Q: The target is a C-type lectin domain-containing protein from Mytilus.

Target sequence: MSASLFAAFCLYTATILFGNVNGECPYGWHHYGLSCYFFSTDNYNWLNAQNSCRGHDARLAEVDNKEQSDYLMLMARTLGKDHNYWLGGRDDVVEGTWMWSSTDEFFTYTDWYPEQPNNYLGNQDCLHMHAAFNMKWQDESCTTPDRYICEKIYPESTTSSPPIIG

Starting minibinder: MSKKKKKKKKKKKKKKKKKKKDDDDDFYEIFAKYFKKYKDELEELADNGNEEEFFELMSEVNRMAEEEYLKELKQ

In silico complex, binder last:
């Protein structure tokens, strides 16, 4: 099998395996519904994680229904079984009220682990999925380094930059 | 703190979400049907470390939902 035929076969199978049959998700991002998701292997505090997502024209993932939550949980368990993942929720914009940081929506759907959030020591203002809790939600110090999940809208191009128009 | 600002922003989001919800509800209902059908198998694959089969099945769930959604748009 020639190297060019082998490379084409690998790209085709990778596209099928990652659900990119109709998609425009960047390489290494996973298609779900009308969004593309990236599950990091790097660990950042919450703010640096959000900035990393924004560098890819994305945001920390925001969860608004059970099916989306179950998808993110299964992907996180598969890709990083023993790792925690930041989501885009905080409770320090409106004191004591959890909101999604990019859409400014109050939480409606939640998947808190029992007795969470507990705001231990008064400084756990950020939302992550916790591996030891089967990826259920926990509040955590925003300075803790965690993996993270980025979300971007489906029409975004993959790895190419737009041409400079000028 | 301005409760009126948060209330107005929430009200605007509800209106925008309602319009988007009508279109998005059709797709999410279709996807939820297929995802729920295969969720137990996906969980088993993830727990057993069968990553290749997991991603292959997840890709098929997305494909089936997208195909049905596109078919309904032609109606």
């Amino acid at each position: 099998m020639s190297a060019s035929l082998f490379a084409a076969f690998c790209l085709y199978t990778a596209t099928i395996l990652f659900g990119n049959v109709n998609g425009e998700c960047p390489y290494g991002w996973h298609h779900y519904g009308l969004s593309c998701y990236f599950f990091s292997t790097d660990n950042y505090n919450w703010l640096n994680a959000q900035n990393s997502c924004r560098g890819h024209d994305a945001r920390l993932a925001e969860v608004d229904n059970k099916e989306q939550s179950d998808y993110l949980m299964l992907m996180a368990r598969t890709l990083g079984k023993d790792h925690n993942y930041w989501l885009g929720g905080r409770d320090d914009v409106v004191e004591g009220t959890w909101m999604w940081s990019s859409t400014d929506e109050f939480f409606t759907y939640t998947d808190w682990y029992p007795e969470q959030p507990n705001n231990y020591l008064g400084n756990q203002d950020c939302l992550h999925m916790h591996a030891a809790f089967n990826m259920k939600w926990q509040d955590e110090s925003c300075t803790t380094p965690d993996r993270y999940i980025c979300e971007k809208i489906y029409p975004e191009s993959t790895t190419s930059s737009p041409p400079i128009i000028g | 703190m301005s409760k009126k600002k948060k209330k107005k922003k929430k009200k605007k989001k509800k209106k925008k979400k309602k319009k988007k919800k009508d279109d998005d509800d059709d797709f999410y209902e279709i996807f939820a049907k297929y995802f729920k059908k295969y969720k137990d198998e996906l969980e088993e694959l993830a727990d057993n470390g069968n990553e290749e089969e997991f991603f292959e099945l997840m890709s098929e769930v997305n494909r089936m939902a997208e195909e049905e959604y596109l078919k309904e748009l032609k109606q």

A: All structures and binding outcomes here are computed predictions, with no experimental measurement behind them.

Q: The binder's loop residue Lys14 has no steady contact with the target. Does K14L hurt binding?

A: No, predicted binding is essentially unchanged. Leucine finds no partner either, although the pose shifts and the binder's Glu43 gains a salt bridge to the target's Arg77. The starting design remains the running best.

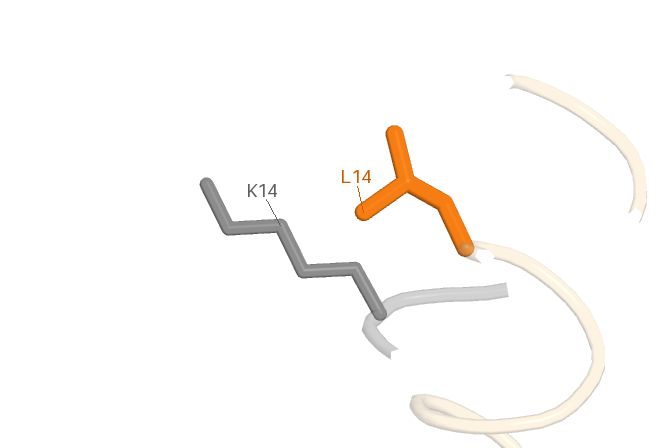
K14L, with the old binder laid onto the new pose and no target residue nearby; close-ups show old side chains gray, new ones orange and target residues blue. The close-ups each come from a single predicted structure, whose polar contacts are dashed; only those that persist from model to model count as bonds in the text.

Q: The binder's Lys9, also in a loop, has no regular partner. Would K9R be worth keeping?

A: Not especially; modelled binding barely changes. Arginine preserves the charge and stays off the target, while a shifted pose brings the binder's Tyr28 against the target's Tyr32. Lysine stays.

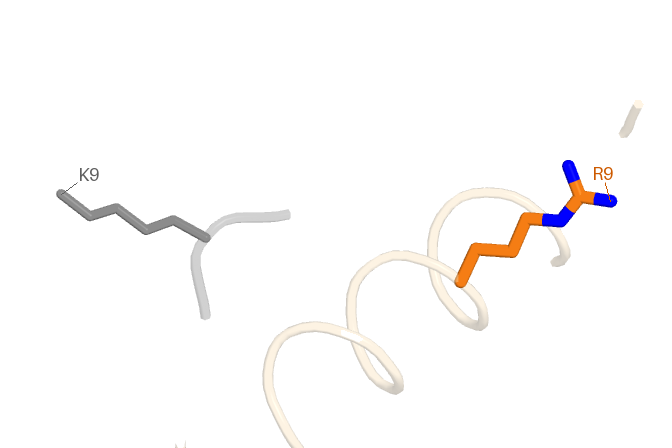
K9R, with the old binder laid onto the new pose and no target residue close enough to draw.

Q: Glu52, in the binder's second helix, makes no lasting target contact. Good or bad for binding: E52I?

A: Neither, by prediction, so it is not kept. The mutant's placement is uncertain, leaving isoleucine's contacts unknown.

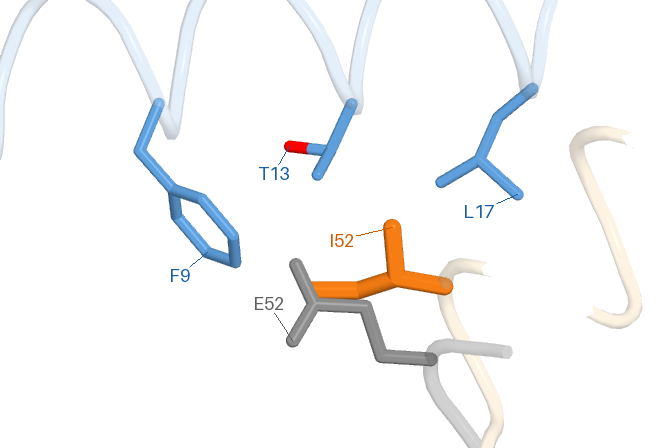
E52I, with the target's Phe9, Thr13 and Leu17.

Q: Asp24, in the binder's first helix, grazes the target's Leu34. What happens with D24E?

A: Binding probably stays level, and aspartate remains. Glutamate is longer but carries the same charge and still only brushes Leu34. The pose moves, and the binder's Tyr28 meets the target's Tyr32.

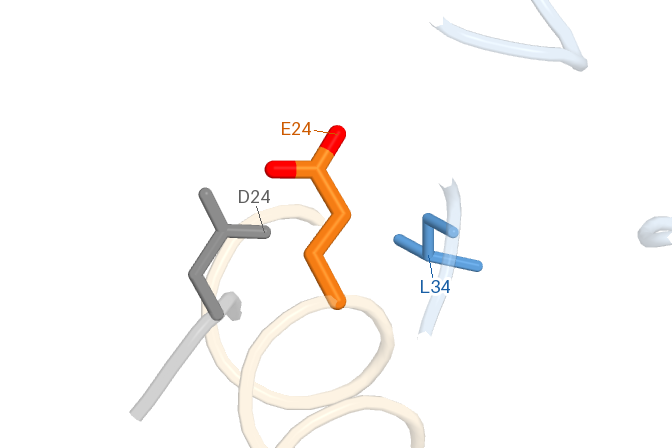
D24E, with the target's Leu34.

Q: The binder's second-helix Glu56 has no stable target contact. Would an E56Y mutant beat the running best?

A: Probably not; they are predicted to be even. The ring finds nothing steady to rest on. A shifted pose adds a salt bridge from the binder's Lys36 to the target's Glu67, without evident benefit, and the change is dropped.

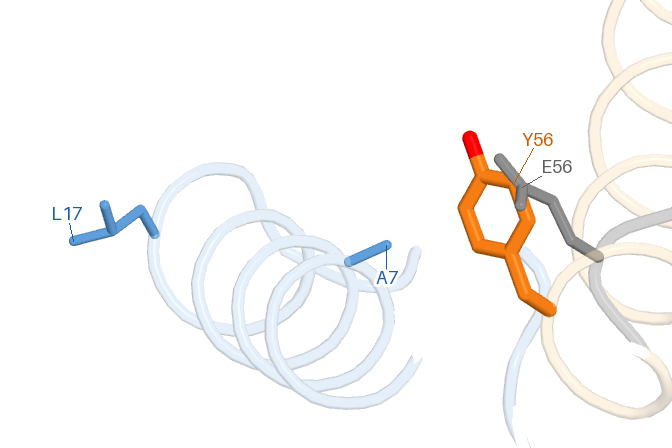
E56Y, with the target's Ala7 and Leu17.

Q: Leu42, in the binder's first helix, lightly touches the target's Leu74. Does L42I enhance binding?

A: No, it reduces predicted binding, and no reliable pose emerges. So light a contact hardly explains the loss. Isoleucine branches closer to the backbone and may suit the helix or its packing less well. Leucine stays.

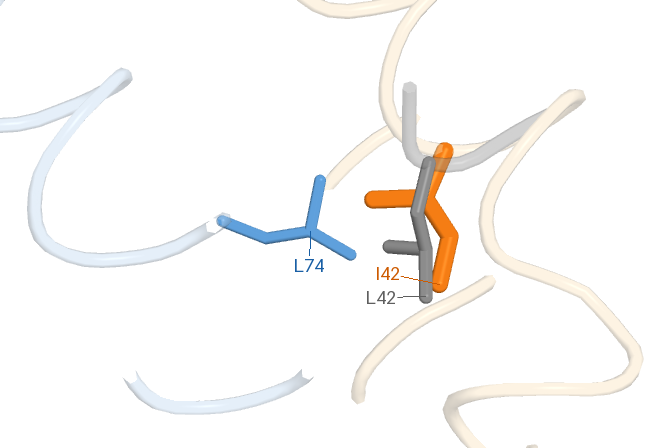
L42I laid onto the earlier design's pose, with the target's Leu74.

Q: The binder's first-helix Phe35 lies against Asp70, Tyr71 and Leu74 on a target helix. Does F35A hurt binding?

A: Yes, it hurts predicted binding and is dropped. The mutant cannot be placed with confidence. Alanine's methyl group presumably leaves bare much of the surface that the ring covered.

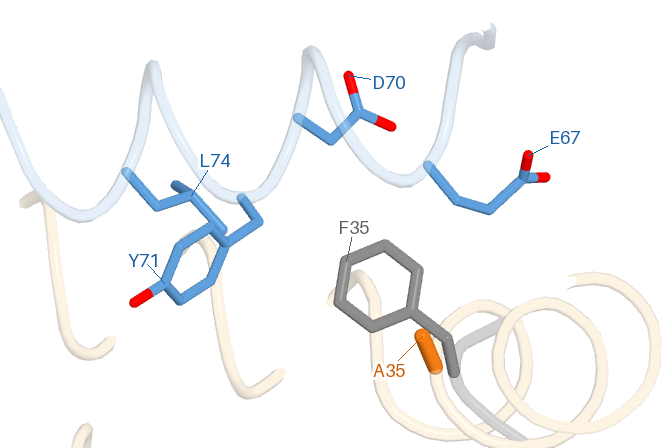
F35A, with the target's Glu67, Asp70, Tyr71 and Leu74.

Q: Phe27, in the binder's first helix, rests on Gly33 in a target loop. Would F27Y be worth keeping?

A: Yes, predicted binding improves, and this mutant becomes the running best. Tyrosine holds on to Gly33 and also reaches the target's Leu34. As the pose shifts, the binder's Asp24 settles against Leu34, and its Lys36 forms a salt bridge with the target's Glu67. This site seems to have room for a hydroxyl, and the gain may come from broader contact with the loop.

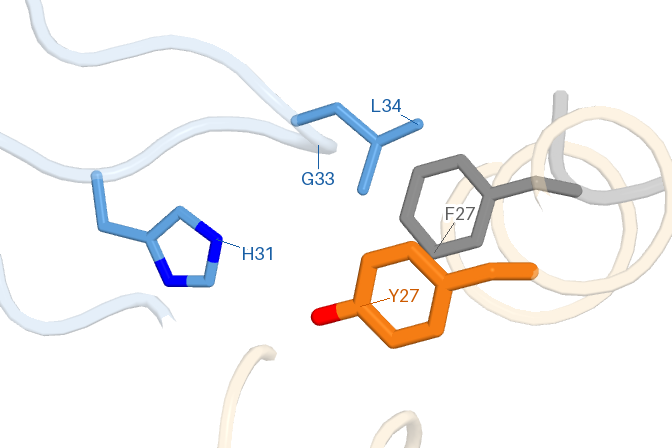
F27Y, with the target's His31, Gly33 and Leu34.

Q: Leu70, late in the binder's second helix, lacks a consistent target contact. Good or bad: L70I?

A: Neither good nor bad in the model. The pose shifts, but isoleucine is no more engaged than leucine, so the running best stands.

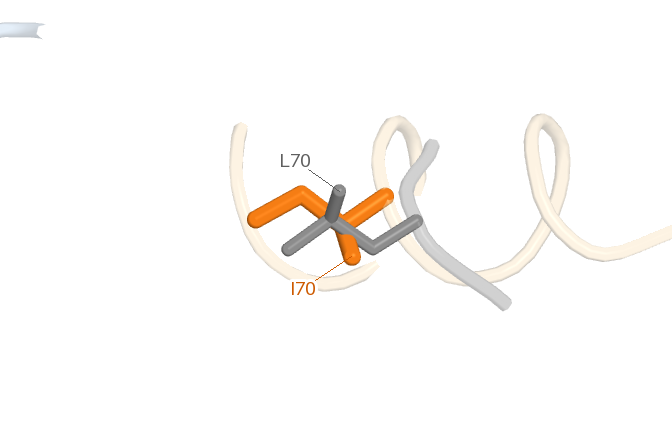
L70I, with no target residue close enough to draw.

Q: The binder's first-helix Lys39 lies against the target's Asp70 and forms a salt bridge with it, close to the like charge of the target's Lys66. What happens with K39M?

A: Binding probably deteriorates, so lysine stays. The mutant has no dependable pose. Methionine is similarly long but neutral, and losing the attraction to Asp70 likely costs more than is saved by ending the repulsion from Lys66.

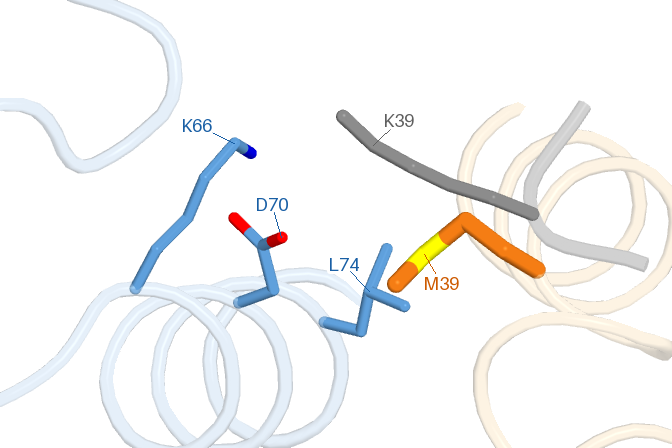
K39M, with the target's Lys66, Asp70 and Leu74.

Q: Back to the binder's Phe35, against the target's Asp70, Tyr71 and Leu74. Would an F35Y mutant beat the running best?

A: Probably not; it is predicted to fall far short, and its position on the target is unresolved. The hydroxyl may crowd the site or be buried without a partner. Since alanine also loses, this spot appears to need a ring without a polar tip. Phenylalanine stays.

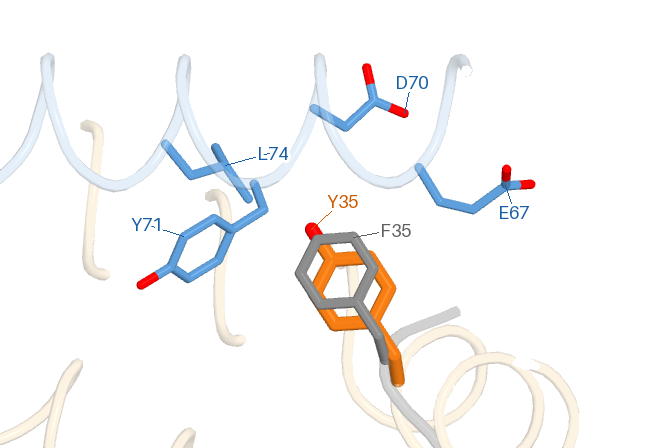
F35Y laid onto the earlier design's pose, with the target's Glu67, Asp70, Tyr71 and Leu74.

Q: Asn62, in the binder's second helix, leans on the target's strand residue His31 and hydrogen-bonds to its backbone. Does N62D enhance binding?

A: No, it reduces modelled binding and is not kept. The pose shifts, the hydrogen bond disappears, and aspartate only skims His31. Asparagine's amide can donate a hydrogen bond to a backbone carbonyl, whereas a carboxylate cannot, which plausibly explains the loss.

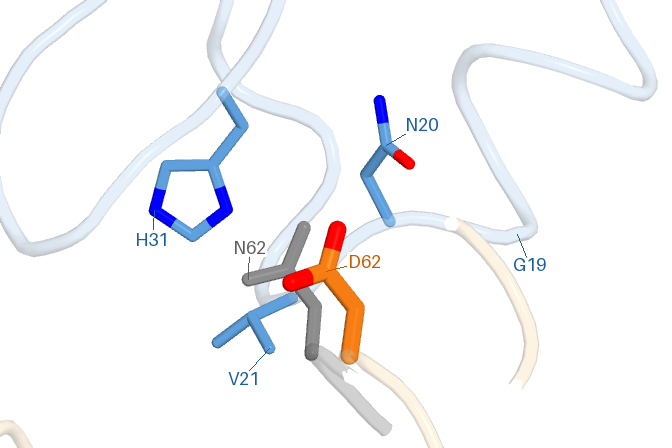
N62D, with the target's Gly19, Asn20, Val21 and His31.

Q: The binder's second-helix Phe55 nestles among the target's His30, Met75, Thr78 and Leu79. Does F55Y hurt binding?

A: Yes, predicted binding drops sharply, with no trustworthy pose. These surroundings are largely nonpolar and probably accommodate neither the hydroxyl's extra length nor its polarity. The change is dropped.

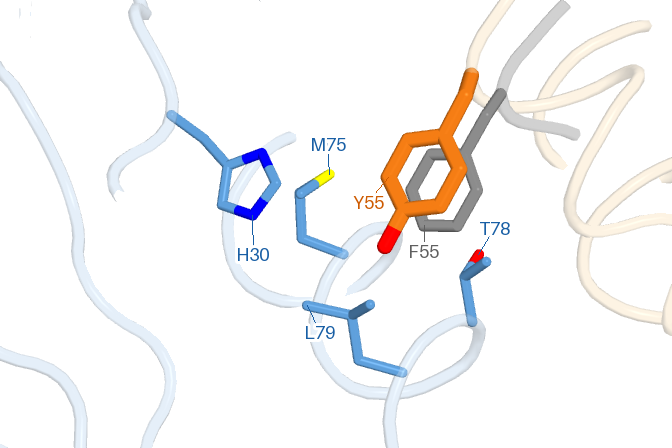
F55Y, with the target's His30, Met75, Thr78 and Leu79.

Q: With the binder's Phe55 still among those same residues, would F55W be worth keeping?

A: No, computed binding declines steeply, and the placement is again uncertain. Tryptophan and tyrosine are both larger than phenylalanine and both add a polar group, suggesting a snug, greasy site. Phenylalanine remains.

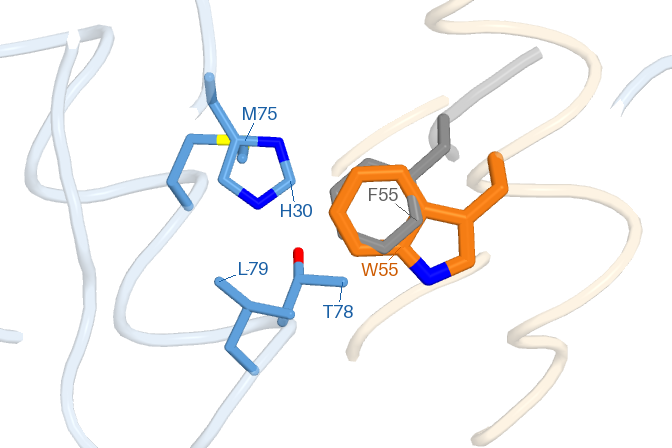
F55W, with the target's His30, Met75, Thr78 and Leu79.

Q: Phe31, in the binder's first helix, presses against the target's Tyr32 and Gly33. Good or bad: F31S?

A: Good, by a large predicted margin, and it joins F27Y in the running best. Serine makes only glancing contact with those two residues, so new contacts do not explain the gain. Perhaps the bulky ring kept neighboring side chains from seating well.

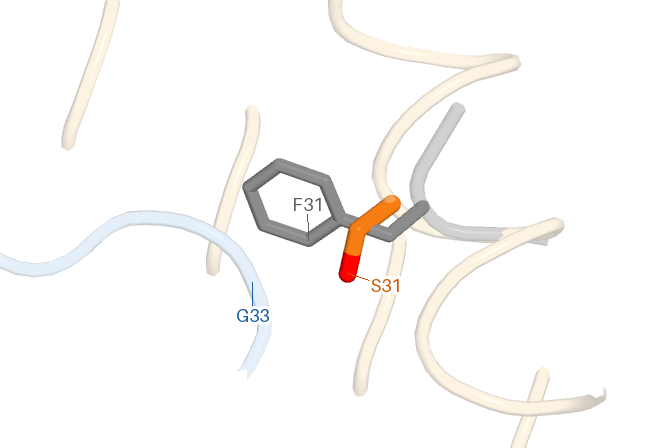
F31S, with the old binder laid onto the new pose and the target's Gly33.

Q: In the running best, the binder's Asp24 sits against the target's Leu34. What happens with D24R?

A: Binding probably improves, and the change is kept. Arginine still contacts Leu34, but also lies along the target's Glu156, forms a salt bridge with it and hydrogen-bonds to the backbone of the target's Tyr154. The pose shifts: the binder's Tyr27 gains a hydrogen bond to the target's His31 and contact with Tyr154, while the binder's Tyr28 leaves the target's Tyr32. Glutamate made no difference here on the starting design, so reach combined with positive charge is the likely advantage.

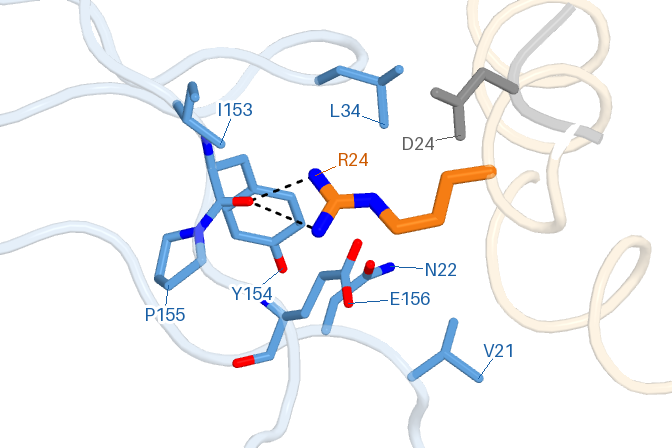
D24R, with the target's Val21, Asn22, Leu34, Ile153, Tyr154, Pro155 and Glu156.

Q: Which design is best overall?

A: F27Y/F31S/D24R, which has a confidently modelled interface and is predicted to bind far better than the start.

Final sequence: MSKKKKKKKKKKKKKKKKKKKDDRDDYYEISAKYFKKYKDELEELADNGNEEEFFELMSEVNRMAEEEYLKELKQ

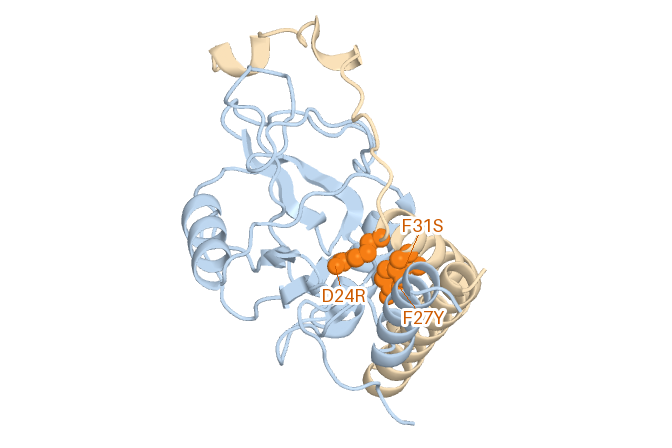
The whole final complex, with the target pale blue, the binder pale orange and side chains that differ from the start as orange spheres.

Q: What does this target want from a binder?

A: The predictions favor nonpolar coverage of the target helix that bears Tyr71, Leu74, Met75 and Leu79. The binder supplies it with Phe35 and Phe55, alongside the untested Phe54 and Met58, and leucine is preferred to isoleucine at position 42.

Beside the target's Gly33 and Leu34, they favor tyrosine at binder position 27 and a small serine at 31. Polar partners complete the interface: the binder's Arg24 for the target's Glu156 and Tyr154 backbone, Lys39 for Asp70, and Asn62 for the His31 backbone. The binder's Glu43 and Asp47 also pair with the target's Arg77, though neither was varied.

The predictions argue against shrinking the binder's Phe35, adding a hydroxyl at 35 or 55, enlarging 55, neutralizing 39, putting an acid at 62 or keeping a bulky ring at 31. The changes tried at binder positions 9, 14, 52, 56 and 70, which had no steady target contact at the time, offer no predicted gain.